A tryptophan, set in a helix beside a loop of leucine, serine and tyrosine, marked the binding site on this target, a nitroreductase from an unclassified Mycobacterium. The binder was a nanobody. All structures and binding effects described here were model predictions, not experimental findings.

Target sequence: MRPTLLKPYNKVIRPIAGRPHSPYALLEHVGRRTGRTYVTPVGAFPYEGGFVIGLSYGADVDWCRNLMASGRAALTWHGRTFSLERPEIIPMSPAVLQAVPSYFRLPARELKQFVWLHPPSA

Starting nanobody: QVQLQESGGGLVQAGGSLRLSCAASGYTSNLILMGWYRQAPGKEREFVAAIILRVVIVYADSVKGRFTISRDNAKNTVYLQMNSLKPEDTAVYYCAAVGGFDNPPAYWGQGTQVTVSS

Residues were numbered sequentially along each chain, without an antibody numbering scheme. The starting nanobody served as the current lead until a variant outperformed it.

Round 1 changed binder Leu33 to Met in CDR1 and Asp102 to Glu in CDR3, and the pair was predicted to bind worse. Leu33 had rested against target Ile16, while Asp102 had hydrogen-bonded to target Ser56 and Trp63. The variant could not be placed reliably. A longer acid may have overshot those partners, but neither mutation was tested alone.

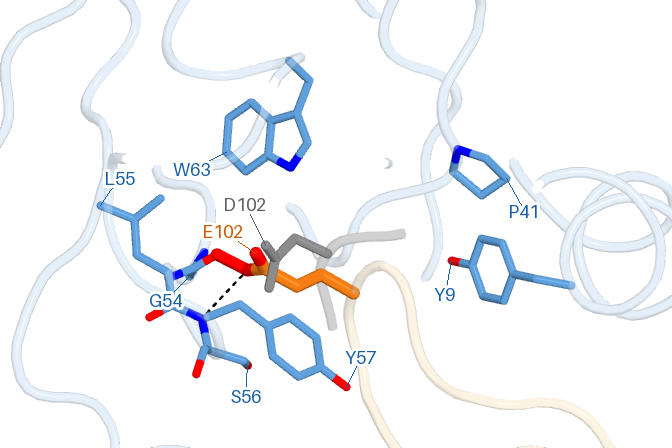
Binder Asp102 (gray) to Glu (orange), with target residues including Ser56, Tyr57 and Trp63 in blue. In every panel, a dashed line is a polar contact in that particular model; the text goes by what most predictions agree on, which may be fewer bonds.

In round 2, binder Leu33 to Asn was expected to hurt badly. No dependable binding mode emerged. Asparagine is close to leucine in size but polar, so burying its amide against target Ile16 was a plausible cost.

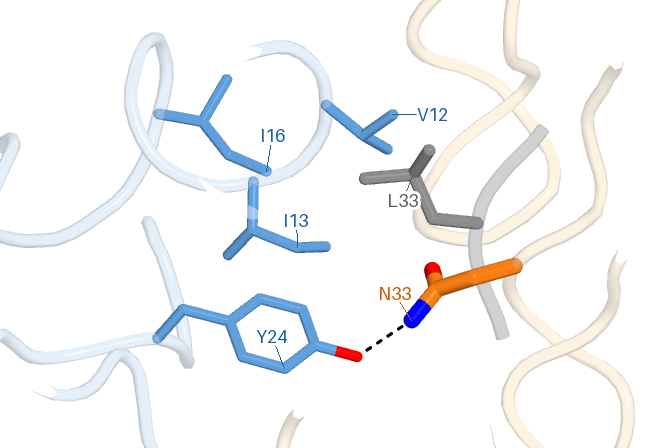
Binder Leu33 to Asn, with target Val12, Ile13, Ile16 and Tyr24.

Round 3, Phe101 to Val in CDR3, left predicted binding about the same, and the current lead stayed. The ring had lain against target Phe45, Pro107, Ala108 and Leu111, and its backbone had hydrogen-bonded to target Gly43 and Ser56. Valine only grazed target Tyr57. The nanobody shifted, however, and new contacts with target Tyr9, Arg19 and Ser22 may have compensated.

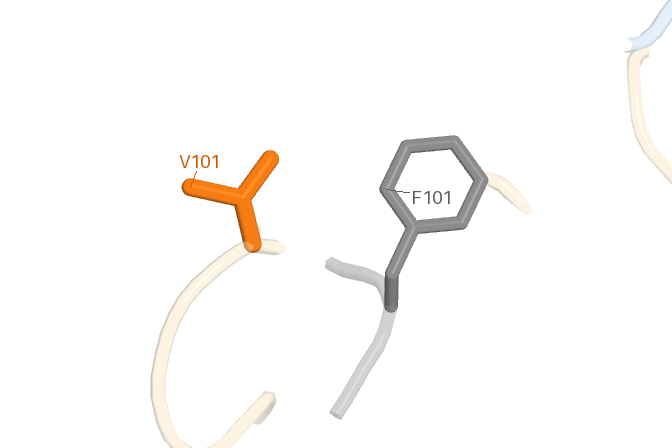
Binder Phe101 to Val, with the earlier binder superimposed on the new pose.

With Gly100 to Ile in CDR3, the round 4 variant was predicted to bind worse. Isoleucine reached target Pro107 but gave up glycine's backbone hydrogen bond to target Tyr24, and neighboring binder Phe101 lost its bond to target Gly43. The branched side chain probably distorted the loop.

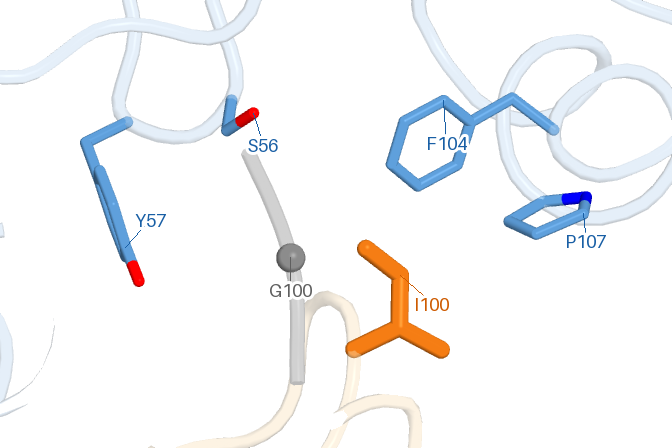
Binder Gly100 to Ile, with target Ser56, Tyr57, Phe104 and Pro107.

Round 5 combined Leu33 to Ile in CDR1 with Val98 to Glu in CDR3 and was predicted to bind far worse. Val98 had touched target Val12 and Ile13, and the variant found no convincing placement. A charge on that greasy patch seemed unfavorable, though the altered branching at binder position 33 could also have contributed.

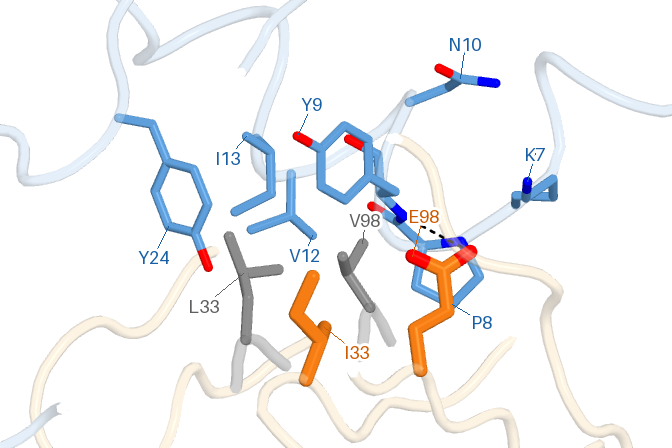
Binder Val98 to Glu and Leu33 to Ile, near target Tyr9, Val12, Ile13 and Tyr24.

Leu53 to Thr in CDR2, in round 6, was expected to make little difference and was not kept. The contact moved from target Phe104 to adjacent Tyr103, suggesting that this aromatic surface could accommodate a smaller, more polar neighbor.

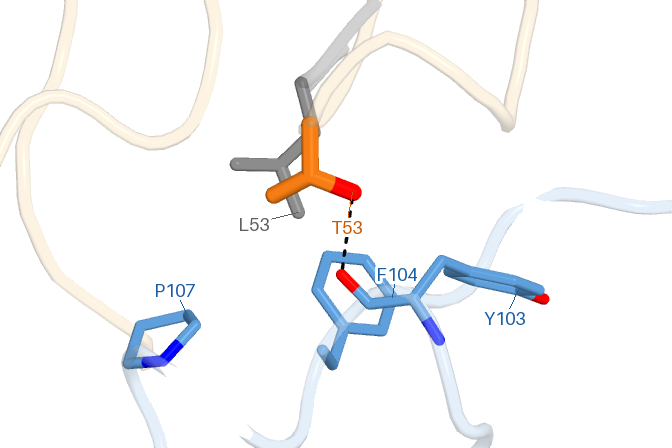
Binder Leu53 to Thr, with target Tyr103, Phe104 and Pro107.

Round 7 took binder Leu33 to Gly, which was expected to hurt. The side chain facing target Ile16 was gone, and the complex became uncertain. Alongside the larger penalty for asparagine, this suggested that an empty space cost less here than a polar group.

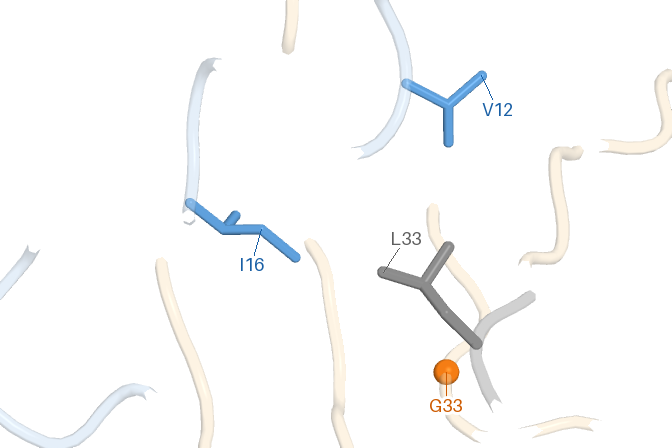
Binder Leu33 to Gly, with target Val12 and Ile16.

In round 8, binder Gly100 to Trp was predicted to bind worse. No trustworthy pose showed what became of the hydrogen bond to target Tyr24. As with isoleucine, the loop may have needed glycine's small size or backbone freedom.

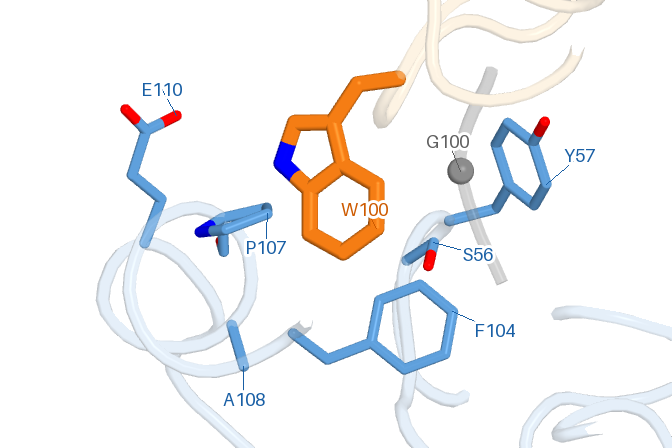
Binder Gly100 to Trp, near target Tyr57, Phe104, Pro107 and Glu110.

Round 9 paired Asn30 to Leu in CDR1 with Leu53 to Ile in CDR2, and predicted binding was essentially unchanged. Binder position 30 lost only a glancing contact with target Glu110, while isoleucine met target Phe104 as leucine had. Neither mutation was carried forward.

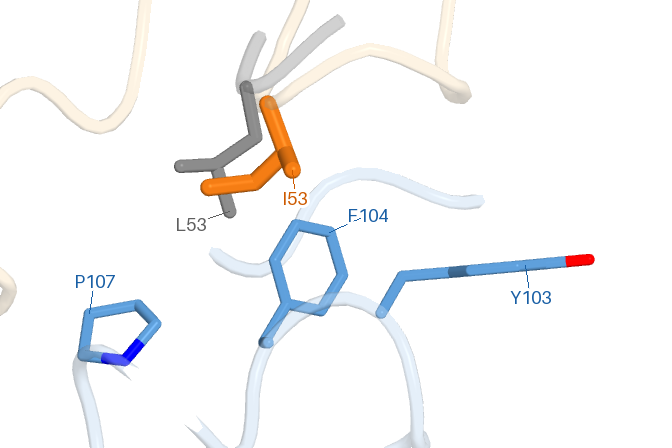
Binder Leu53 to Ile, with target Tyr103, Phe104 and Pro107.

The CDR3 mutations of round 10, Gly99 to Ile and Asn103 to Pro, were together expected to hurt. Isoleucine found no stable partner. Proline touched target Tyr9, replacing asparagine's contact with target Thr40 and backbone hydrogen bond to target Pro41. Proline lacks the amide hydrogen for that bond, but either mutation could have caused the accompanying loss of packing at target Val12, Ile13 and Ile16.

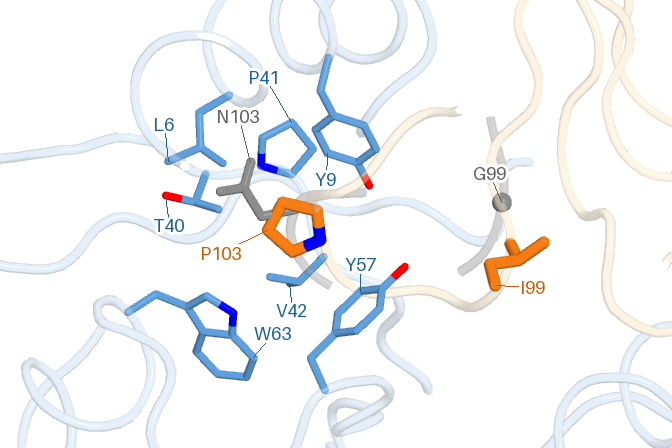
Binder Asn103 to Pro and Gly99 to Ile, near target Tyr9, Thr40, Pro41 and Tyr57.

Round 11 brought Val56 to Asn in CDR2 and Val98 to Ile in CDR3, giving a variant predicted to bind worse. The valines had contacted target His21 and target Val12 and Ile13, respectively. Without a reliable complex, added polarity at one position could not be separated from added bulk at the other.

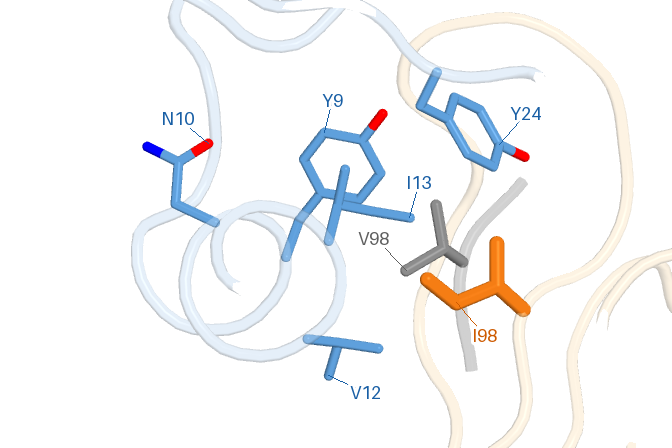
Binder Val98 to Ile, near target Tyr9, Val12 and Ile13.

In round 12, binder Gly99 to Arg was expected to hurt. Glycine had only brushed target Tyr57, and arginine made no lasting contact, so the contacts did not explain the decline.

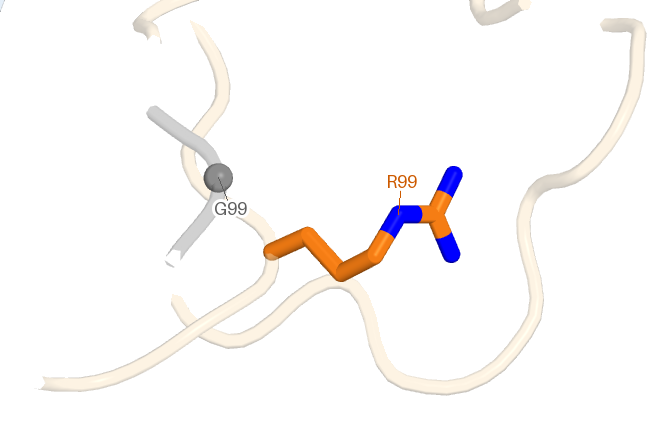
Binder Gly99 to Arg, with no target residue close enough to draw.

Round 13 changed Ala106 to Phe in CDR3, and the variant was predicted to bind worse. The ring retained target Val12 and added target Tyr9, but binder Ala96 and Val98 lost their packing against that helix. The larger side chain may have wedged them away.

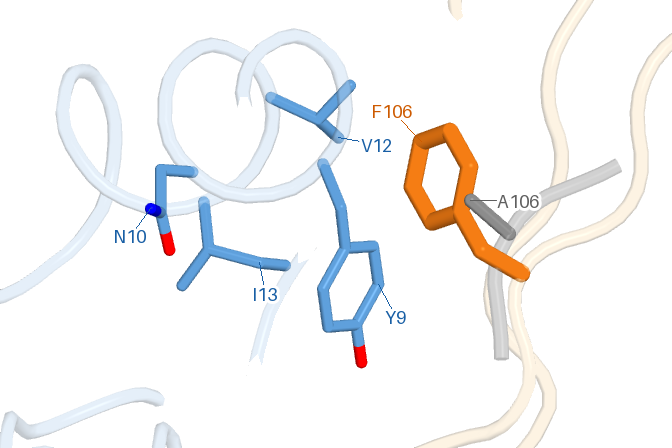
Binder Ala106 to Phe, with target Tyr9, Asn10, Val12 and Ile13.

Ile52 to Leu in CDR2 and Asn103 to Tyr in CDR3, in round 14, were predicted to be roughly neutral together and were dropped. The new tyrosine spread across target Leu6, Tyr9, Thr40 and Tyr57. Meanwhile, binder positions 52 and 53 lost target Phe104, so gains and losses may have cancelled.

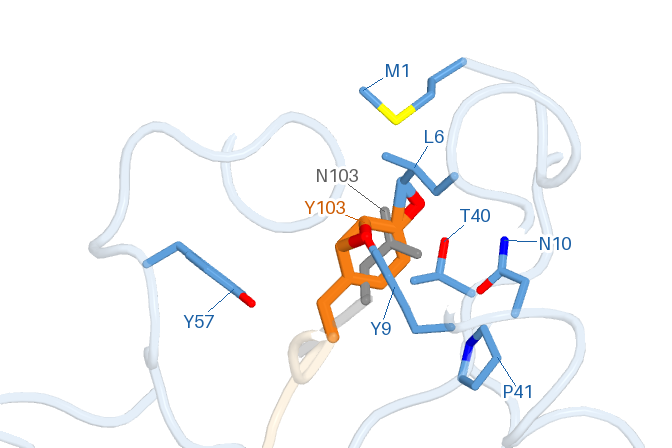
Binder Asn103 to Tyr, near target Leu6, Tyr9, Thr40 and Tyr57.

Round 15 combined Pro104 to Ser and Ala106 to Val in CDR3 and was predicted to bind better. Proline had touched target Ile13 and made a backbone hydrogen bond to target Asn10; serine instead met target Tyr9 and hydrogen-bonded to target Tyr57. Valine kept target Val12 and added Tyr9, which binder Val98 also reached. Gathering around that ring may have outweighed packing lost elsewhere at target Val12 and Ile16, though neither mutation could be credited alone. Both entered the current lead.

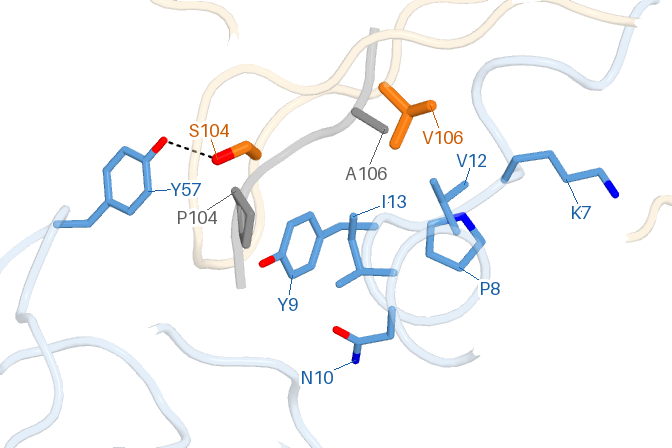
Binder Pro104 to Ser and Ala106 to Val, near target Tyr9, Val12 and Tyr57.

In round 16, binder Asn103 to Val with Ser104 to Trp was expected to hurt severely. Asn103 had by then only skimmed target Tyr9, whereas Ser104 had engaged both target Tyr9 and Tyr57. The variant had no credible pose. Crowding by tryptophan was a possible cause, although valine's share remained unknown.

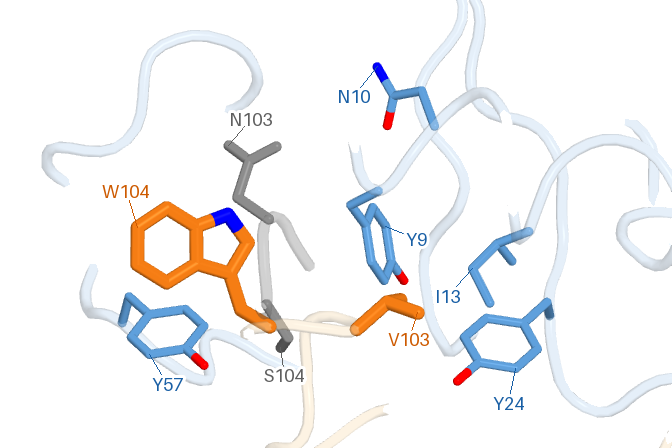
Binder Asn103 to Val and Ser104 to Trp, overlaid on the earlier pose near target Tyr9, Ile13 and Tyr57.

Round 17 introduced Val58 to Phe in CDR2 and Gly100 to Arg in CDR3, which together were expected to help. Phenylalanine kept valine's contacts with target Ile16 and Arg19 and extended to target Ser22, plausibly covering that loop more fully. Arginine lost the backbone hydrogen bond to target Tyr24 and made only faint contact with it and target Leu106. This variant became the current lead.

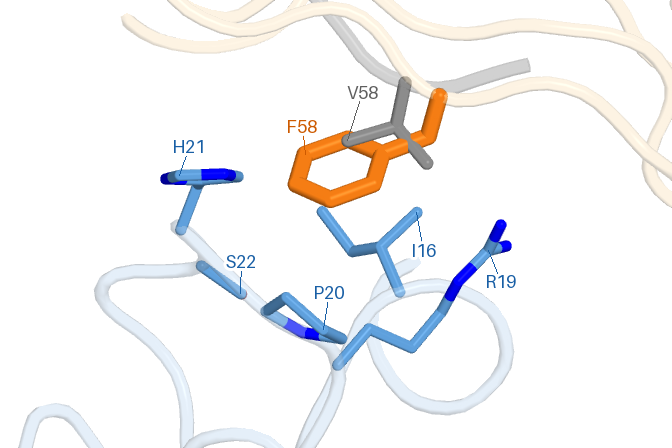
Binder Val58 to Phe, near target Ile16, Arg19 and Ser22.

Round 18 returned binder Arg100 to Gly, and the result was predicted to bind better. The backbone hydrogen bond to target Tyr24 reappeared, binder Ile32 settled against the same ring, and binder Val98 regained target Ile13. The reversion was kept. Since this design differed from that of round 15 only by Phe58, the phenylalanine had evidently helped despite the arginine.

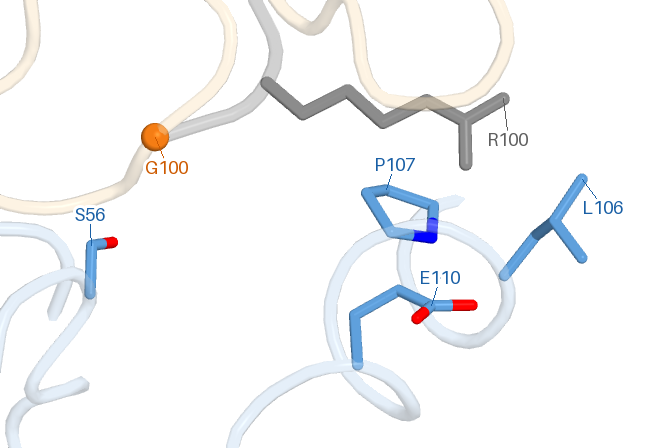
Binder Arg100 to Gly, with target Ser56, Leu106, Pro107 and Glu110.

The round 18 design was the best overall, carrying Val58 to Phe, Pro104 to Ser and Ala106 to Val. It was predicted to bind far better than the starting nanobody, with a confidently modelled interface.

Final nanobody: QVQLQESGGGLVQAGGSLRLSCAASGYTSNLILMGWYRQAPGKEREFVAAIILRVVIFYADSVKGRFTISRDNAKNTVYLQMNSLKPEDTAVYYCAAVGGFDNSPVYWGQGTQVTVSS

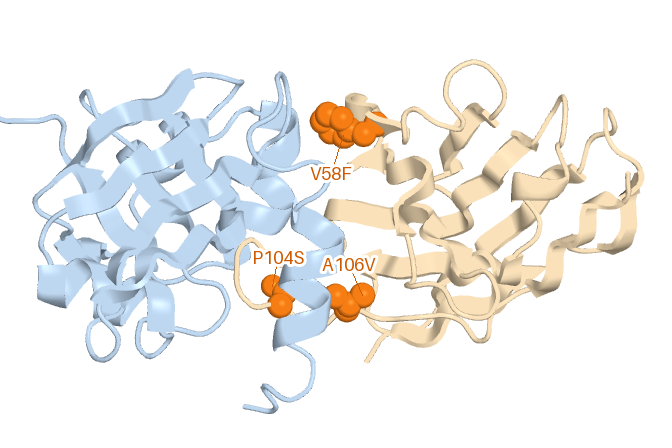
The whole final complex, with the target in pale blue, the binder in pale orange and side chains differing from the start as orange spheres.

The predictions favored a binder that covered the target's Tyr9, Val12, Ile13 and Ile16 with well-fitted hydrophobic side chains. That meant leucine at binder position 33, valine at 98 and an aromatic ring at 58, supported by framework Tyr37, Phe47 and Trp108. Binder Ser104 and Val106 were favored as a compact pair beside target Tyr9, and glycine at binder position 100, hydrogen-bonded to target Tyr24, was preferred to every alternative tried.

Binder Asp102 supplied a short acid for target Ser56 and Trp63, although its contribution was never isolated. Binder Phe101 packed broadly around target Phe45, yet valine was tolerated with a shifted pose, and binder position 53 also accepted substitutes. The predictions argued against a polar or missing side chain at binder position 33, bulky replacements for the glycines at 99 and 100, and a large ring at 106. Less certainly, because the evidence came from paired mutations, they also discouraged a charge at 98 and tryptophan at 104.